The target is Protein ninG.

Target sequence: MSERSKAKKACDKAFSRFVRLSCADEFGMINCFTCDKRKMWNEVDCGHFQTRAKHSVRWLYEPENGLINASAQCKQCNMSNGGHSYQFGKKMDEVYGPNKADTVVQMSNVIHKYTIQEIRDLTSSFEARAKSMLEKY

Starting minibinder: MSRENMTPEETVREFRRLVDAATALLYLEGDEESAGLARRIRAVQREYLANYRRTGDVDEIRSFMKYLRSLVRRLRRRRAR

A model of the two together, with the target as the first chain:
């Protein structure tokens, strides 16, 4: 596996922890983004709206701006969500306001290539933020 | 037995026990932050037990018990100092 590919996988792992913890309440509980089932943050997946192949949004999680490409999602919804982008996108607009899903789709169509160092910097940032959140449990 | 093998009724009994232990330890801390947390834990308990009575489902209770076990362990370590 290439150095670049290893860096992307490390960033995906750190991003997943960061997103799931960001969705968790003071008890570590999340609501599955697409079915609302309540689970512990570490019992669920980091589900994606646009696929990880869309690098411009691969690590996009800015809920303060209503721009997310990922959220906490139970394993059943993540694997058997039969139009996984459709129900996810509808929930994004419900939670964050109109046209947010369409905006993320538009962002996903922009070609973006991170340098290996940029990916490593993102990884470190997600790891530090996740660690800070974990300290409250 | 392991937590995975508990019946729903056994799970609810253990849940009540864990909430009682956690809230008792929180009240012993003596500060308002701990007392507030204890009240919020009791509110979650009431909600989850109502859901269990309606559906028979204990999945959210099992998940929340993980938090409670961690909290009880932390509070007991603090007091053992």
């Amino acid at each position: 596996m290439s150095e670049r590919s290893k860096a992307k996988k490390a960033c995906d792992k750190a991003f997943s922890r960061f997103v799931r913890l960001s969705c968790a309440d003071e008890f570590g509980m999340i609501n599955c983004f697409t079915c609302d089932k309540r689970k512990m943050w570490n019992e669920v997946d980091c589900g994606h709206f646009q696929t990880r192949a869309k690098h411009s949004v691969r690590w996009l999680y800015e809920p303060e701006n209503g721009l997310i490409n990922a959220s906490a999602q139970c394993k059943q919804c993540n694997m058997s969500n039969g139009g996984h982008s459709y129900q996810f996108g509808k929930k994004m607009d419900e939670v964050y306001g109109p046209n947010k899903a369409d905006t993320v789709v538009q962002m996903s169509n922009v070609i973006h290539k991170y340098t290996i160092q940029e990916i490593r910097d993102l990884t470190s940032s997600f790891e530090a933020r996740a660690k800070s959140m974990l300290e409250k449990y | 037995m392991s937590r995975e093998n508990m019946t729903p009724e056994e799970t609810v009994r253990e849940f009540r026990r864990l909430v009682d232990a956690a809230t008792a330890l929180l009240y012993l801390e003596g500060d308002e932050e701990s007392a507030g947390l204890a009240r919020r834990i009791r509110a979650v308990q009431r909600e989850y037990l109502a859901n269990y009575r309606r559906t028979g489902d204990v999945d959210e209770i099992r998940s929340f018990m993980k938090y409670l076990r961690s909290l009880v362990r932390r509070l007991r370590r603090r007091r053992a100092r």

Every structure and outcome here comes from computational prediction, and no binding was measured.

## Positions 48 and 74

The first candidate changes the binder's Y to F at position 48 and R to K at position 74. Y48, on helix 2, rests against the target's M29 and hydrogen bonds to its R38, while R74, on helix 3, only grazes the target's Y137.

The calculation favors the pair, which gives the new working design. F48 keeps the M29 contact without the hydrogen bond, and K74 still brushes Y137. The ring at 48 appears to matter more than its hydroxyl, though either mutation could account for the gain.

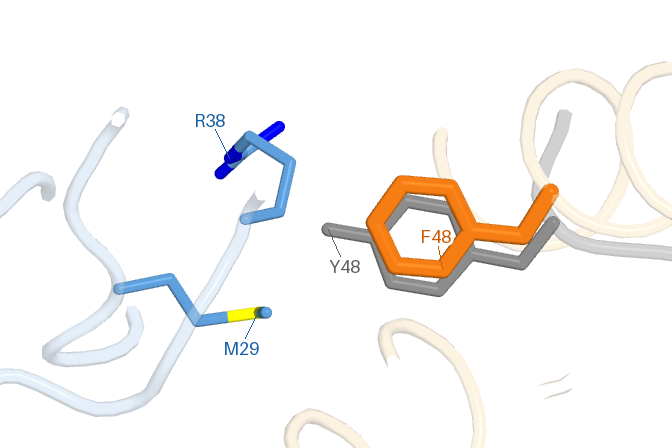
Y to F at position 48 beside the target's M29 and R38, with the old side chain gray, the new one orange and target residues blue. Each close-up shows one of several predicted models, with close polar atoms joined by dashes; a bond that most other predictions lack is treated as absent in the text.

## Positions 41 and 66

Next come I to G at position 41 and K to D at position 66. I41 lightly touches the target's F27, and K66 lies against the target's M40 and E43, forming a salt bridge with the latter.

This candidate ranks far worse and has no reliable bound structure. Aspartate would put a negative charge near E43, and glycine may loosen helix 2.

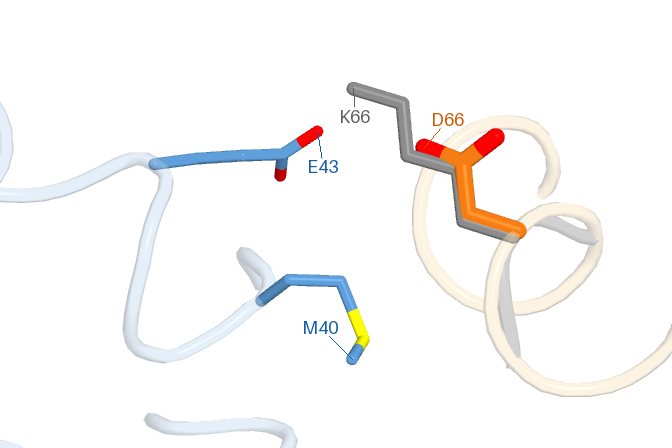
K to D at position 66, overlaid on the earlier pose, with the target's M40 and E43.

## Positions 48 and 64

The binder receives F to H at both position 48 and position 64. Both phenylalanines contact the target's M29, and F64 also meets its F27.

A large loss is predicted, and the model cannot place the binder with confidence. Histidine keeps a ring but is smaller and more polar, probably a poor match for these hydrophobic partners.

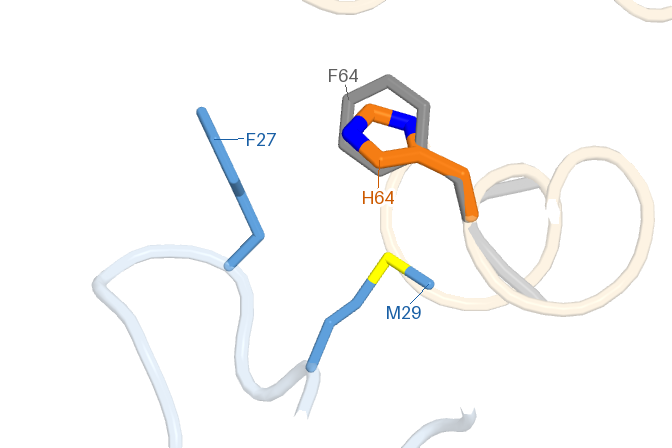
F to H at position 64, overlaid on the earlier pose, with the target's F27 and M29.

## Positions 48 and 67

Here the mutations are F to W at position 48 and Y to Q at position 67. F48 sits on the target's M29, and Y67 spans its F27 and M40.

The candidate is predicted to bind much worse, with no dependable pose. Tryptophan may be too large for its place, or glutamine may fail to cover the nonpolar surface that tyrosine reaches.

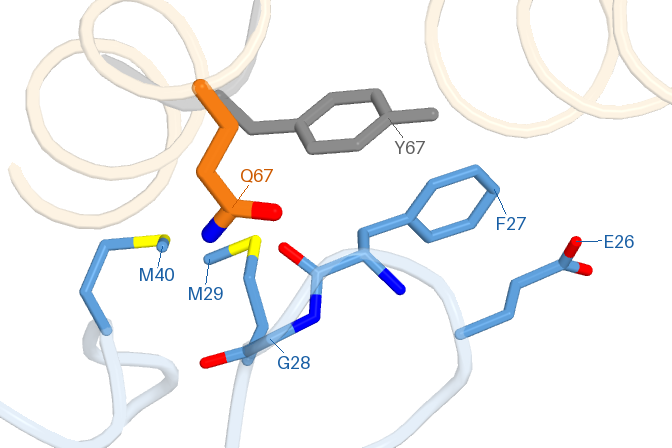
Y to Q at position 67, overlaid on the earlier pose, with target residues including F27, M29 and M40.

## Positions 37 and 71

This candidate carries L to R at position 37 and L to A at position 71. L37 skims the target's E26 and F27, and L71 makes no lasting contact with the target.

The pair is expected to enhance affinity, and both mutations join the working design. R37 forms a salt bridge with E26, A71 stays clear of the target, and the binder's S63 gains a hydrogen bond to the backbone of the target's M40. Pairing a positive charge with the acidic loop residue is the likeliest explanation, although alanine may help indirectly.

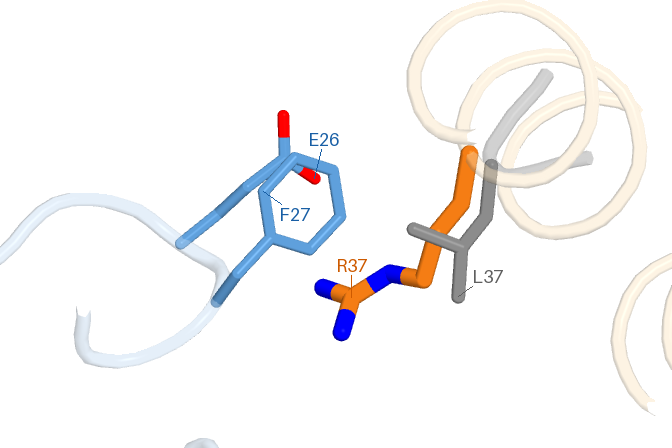
L to R at position 37 with the target's E26 and F27.

## Positions 40 and 63

The binder's R becomes M at position 40, and S becomes Y at position 63. R40 lies along the target's E26 and forms a salt bridge with it. S63 nestles against the target's M29 and K39, hydrogen bonding to E43 and the M40 backbone.

The calculation strongly disfavors this candidate and finds no convincing placement. Methionine cannot supply the charge pair, and tyrosine may crowd the space around serine.

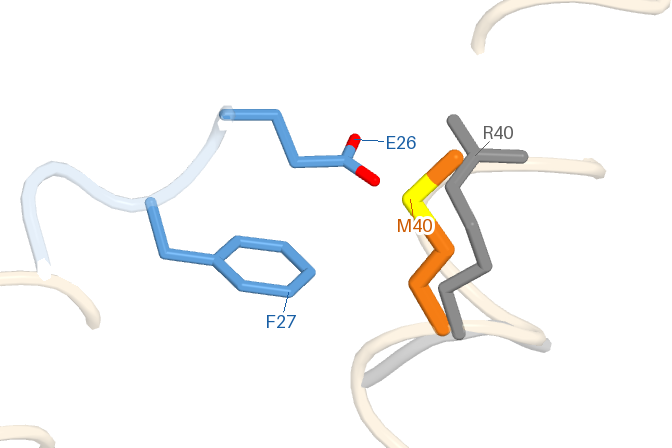
R to M at position 40, overlaid on the earlier pose, with the target's E26 and F27.

## Positions 60 and 74

Two helix 3 residues change, E to Y at position 60 and K to F at position 74. E60 has only marginal contact with the target's M29 and R38. In the working design, K74 now hydrogen bonds to the backbone of the target's Y137.

The result ranks far worse, and its binding geometry is uncertain. Both mutations trade a charge for a bulky ring, but the modest original contacts do not explain so large a drop.

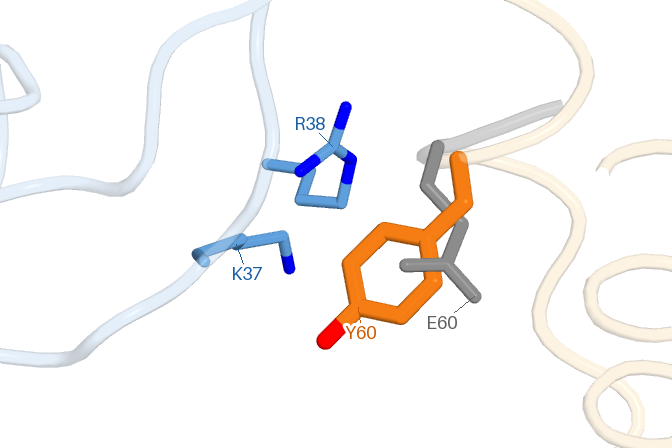
E to Y at position 60 with the target's K37 and R38.

## Positions 63 and 67

This candidate combines S to R at position 63 with Y to P at position 67. S63 touches the target's M29, K39, M40 and E43, while Y67 covers its F27 and M40.

Affinity is expected to fall sharply, and no credible complex emerges. Proline removes the aromatic ring and probably distorts helix 3, since it cannot donate a backbone hydrogen bond. Arginine may also be unwelcome beside the positive K39.

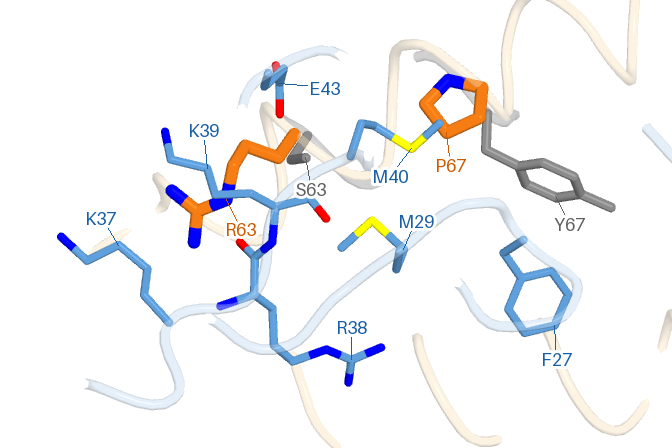
S to R at position 63 and Y to P at position 67, overlaid on the earlier pose, with target residues including F27, K39, M40 and E43.

## Positions 63 and 74

The mutations are S to Q at position 63 and K to V at position 74. S63 hydrogen bonds to the target's E43 and M40 backbone, and K74 to its Y137 backbone.

The ranking is essentially unchanged, so the working design stays. Q63 contacts M29, K39 and M40 and keeps the backbone bond, but not the bond to E43. V74 loses touch with the target. Elsewhere, the binder's D59 gains a salt bridge with the target's K39, while its K66 no longer packs against E43. These gains and losses may offset each other.

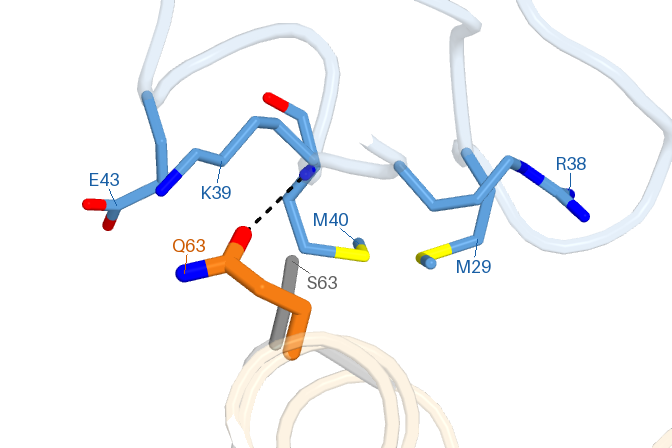
S to Q at position 63 with the target's M29, R38, K39, M40 and E43.

## Positions 63 and 74 again

The same sites now take S to V at position 63 and K to I at position 74. Serine sits among the target's M29, K39, M40 and E43, and lysine reaches its Y137.

Neither a gain nor a loss is predicted, and the mutations are not kept. V63 lies against the target's M29, R38, K39 and M40 without hydrogen bonds, and I74 has no stable contact. The binder's E47 and E60 both gain salt bridges with R38. Packing and charge pairing seem able to stand in for the lost hydrogen bonds.

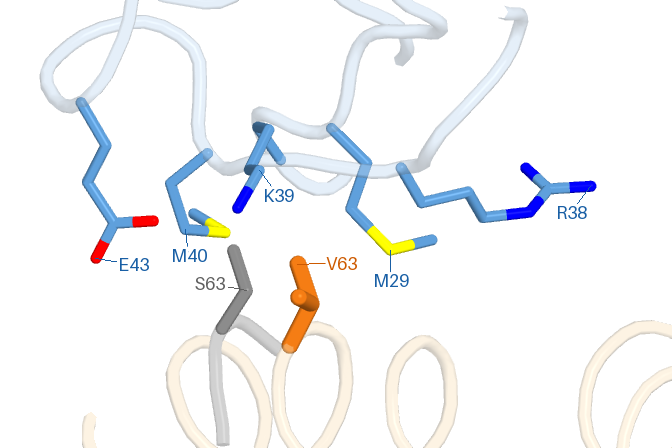
S to V at position 63 with the target's M29, R38, K39, M40 and E43.

## Positions 24 and 44

This candidate introduces A to E at position 24 and V to T at position 44. A24, on helix 1, has no regular contact with the target, whereas V44, on helix 2, rests on the target's F27.

It ranks better and becomes the working design. E24 also stays off the target, T44 only grazes F27, and the binder's S63 loses its bond to the target's M40 backbone. The contacts do not explain the gain.

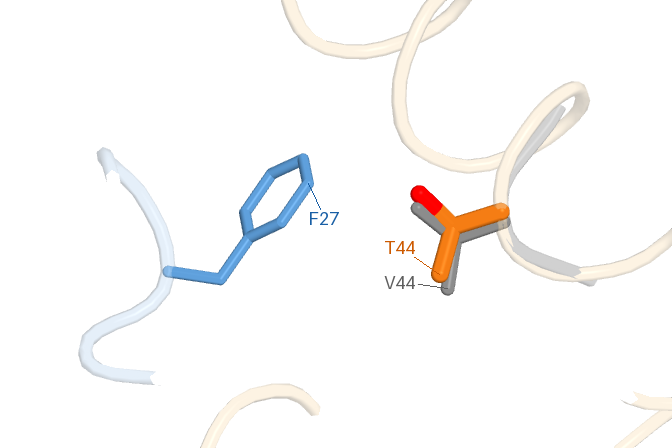
V to T at position 44 with the target's F27.

## Positions 44 and 66

The changes are T to W at position 44 and K to H at position 66. T44 brushes the target's F27, and K66 contacts its M40 and pairs with E43.

The calculation predicts much worse binding. W44 spreads over the target's D25, F27 and M29, while H66 keeps M40 and replaces the salt bridge with a hydrogen bond to E43. The binder's E47 gains a salt bridge with the target's R38, but F48 loses the target's M29 and Y67 loses its M40. Tryptophan may displace useful packing, and the mostly neutral histidine is probably a weaker partner for glutamate.

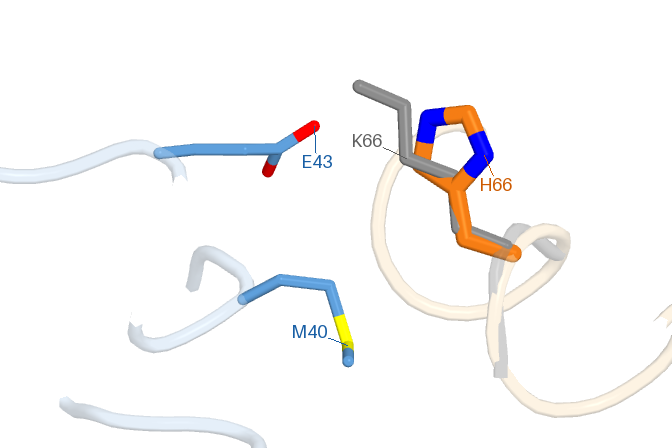
K to H at position 66 with the target's M40 and E43.

## Positions 63 and 67 again

Two hydroxyls are removed, by S to A at position 63 and Y to F at position 67. S63 contacts the target's M29 and K39 and bonds to E43, while Y67 meets its F27 and M40.

The pair is heavily disfavored by the calculation. A63 retains only K39, F67 retains only F27, and the binder's F48 loses contact with the target's R38. Since valine at 63 was tolerated without hydrogen bonds, reduced packing is a likelier cause than the missing E43 bond alone.

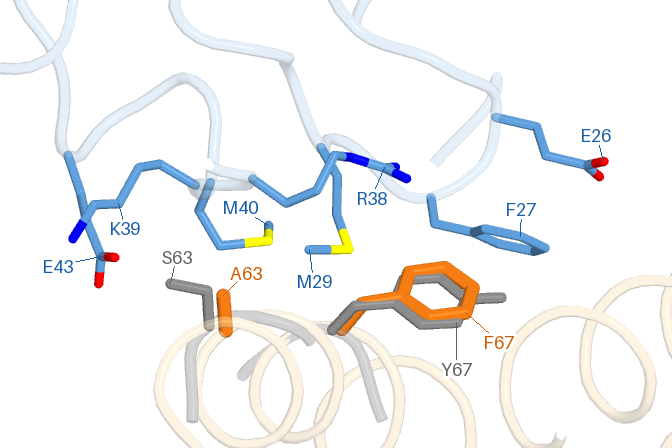
S to A at position 63 and Y to F at position 67 with target residues including F27, M29, K39, M40 and E43.

## Positions 47 and 74

Two charges are reversed, with E to K at position 47 and K to E at position 74. E47 sits just within reach of the target's R38, and K74 bonds to its Y137 backbone.

A steep predicted loss follows. Neither new residue holds a target contact. The binder's R37 also loses its salt bridge with E26, S63 leaves M29, and Y67 leaves M40. Repulsion between K47 and the target's R38 is plausible, whereas losing the Y137 bond was tolerated in earlier candidates.

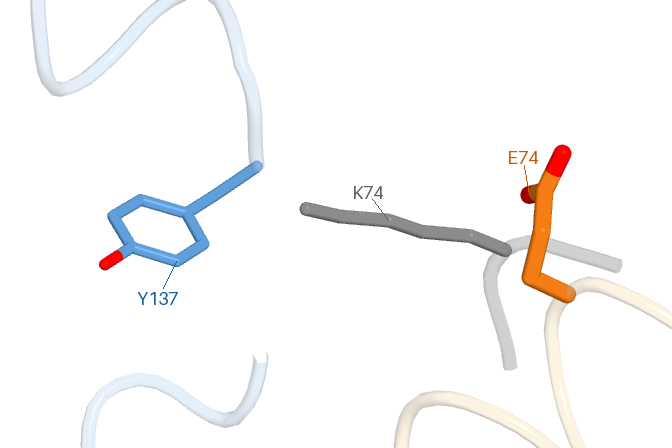
K to E at position 74 with the target's Y137.

## Positions 40 and 47

On helix 2, R changes to N at position 40 and E to V at position 47. R40 forms a salt bridge with the target's E26, and E47 grazes its R38.

These mutations are expected to reduce affinity greatly, and the pose becomes unreliable. Asparagine, like methionine before it, lacks the charge to complement E26, though valine may share the blame.

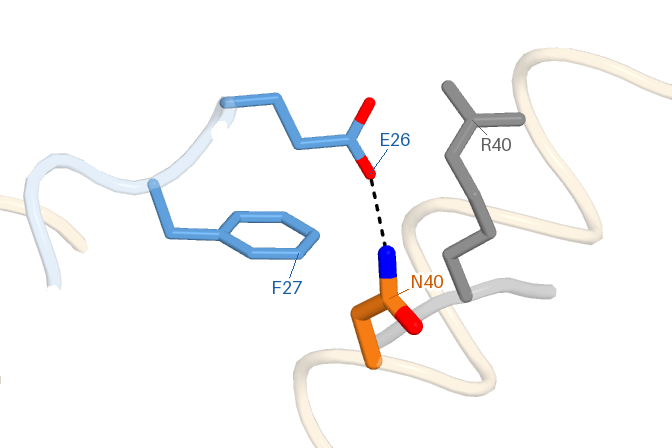
R to N at position 40, with the target's E26 and F27.

## Positions 44 and 63

This candidate pairs T to V at position 44 with S to P at position 63. T44 has slight contact with the target's F27, and S63 meets its M29, K39 and E43.

It ranks far below the working design. V44 settles back onto F27, and P63 touches the target's K39 and M40 but neither M29 nor E43. The binder's R37 loses its E26 salt bridge, and Y67 loses M40. Valine served in earlier working designs, so proline disturbing helix 3 is the stronger suspect.

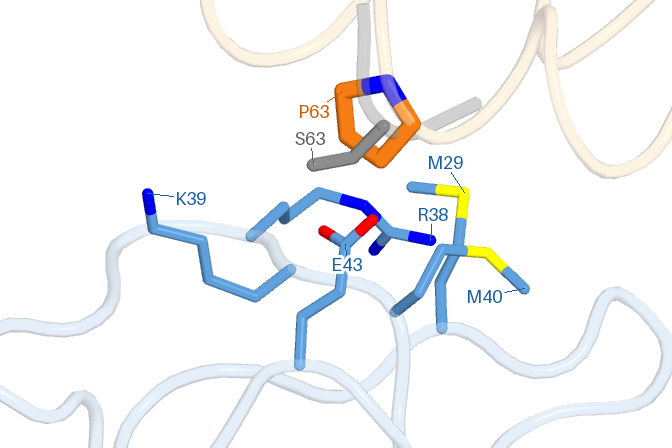
S to P at position 63 with the target's M29, R38, K39, M40 and E43.

## Positions 60 and 64

The binder takes E to R at position 60 and F to D at position 64. E60 lightly contacts the target's M29 and R38, and F64 presses against its F27 and M29.

Binding is predicted to be far worse, with no trustworthy arrangement of the chains. Aspartate would bring a charge onto a hydrophobic patch, and arginine could repel R38.

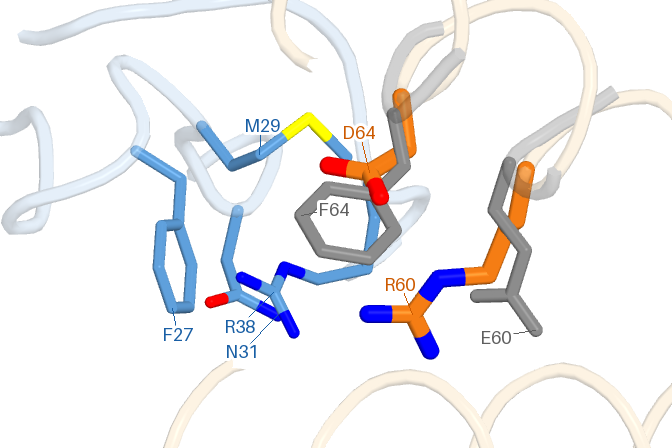
F to D at position 64 and E to R at position 60, overlaid on the earlier pose, with the target's F27, M29, N31 and R38.

## What the target asks of a binder

The best design overall is the working design completed at positions 24 and 44. It carries A to E at 24, L to R at 37, V to T at 44, Y to F at 48, L to A at 71 and R to K at 74. It ranks far better than the start, and its interface is predicted with confidence.

Final sequence: MSRENMTPEETVREFRRLVDAATELLYLEGDEESAGRARRIRATQREFLANYRRTGDVDEIRSFMKYLRSAVRKLRRRRAR

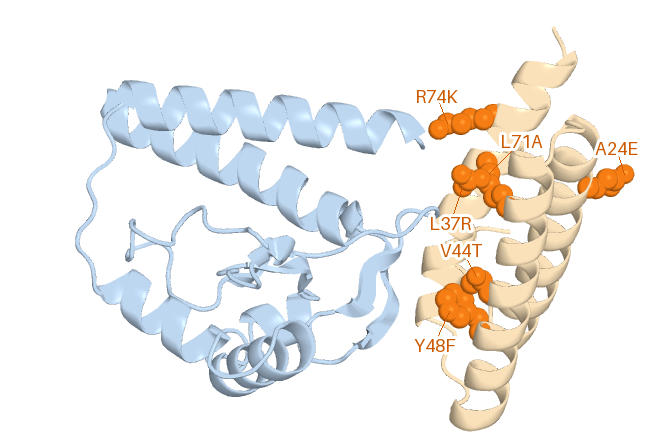
The final complex, with the target pale blue, the binder pale orange and side chains that differ from the start as orange spheres.

Because mutations came in pairs, preferences at single positions are inferences. The predictions favor a hydrophobic center, in which the binder's I41, F48, F64 and Y67 cover the target's F27, M29 and M40. Around it they favor positive side chains facing the target's glutamates, with R37 and R40 at E26 and K66 at E43.

Binder position 63 accepts serine, glutamine or valine, each of which reaches the target's M29 and K39. Position 44 appears to suit a compact residue such as threonine or valine, and the hydrogen bond from position 74 seems dispensable.

The predictions argue against polar replacements for the central aromatic rings, tryptophan at 44 or 48, and proline or glycine in the contact helices. They also disfavor removing the charges at 40 and 66, or placing positive residues at 47 and 60, near the target's R38.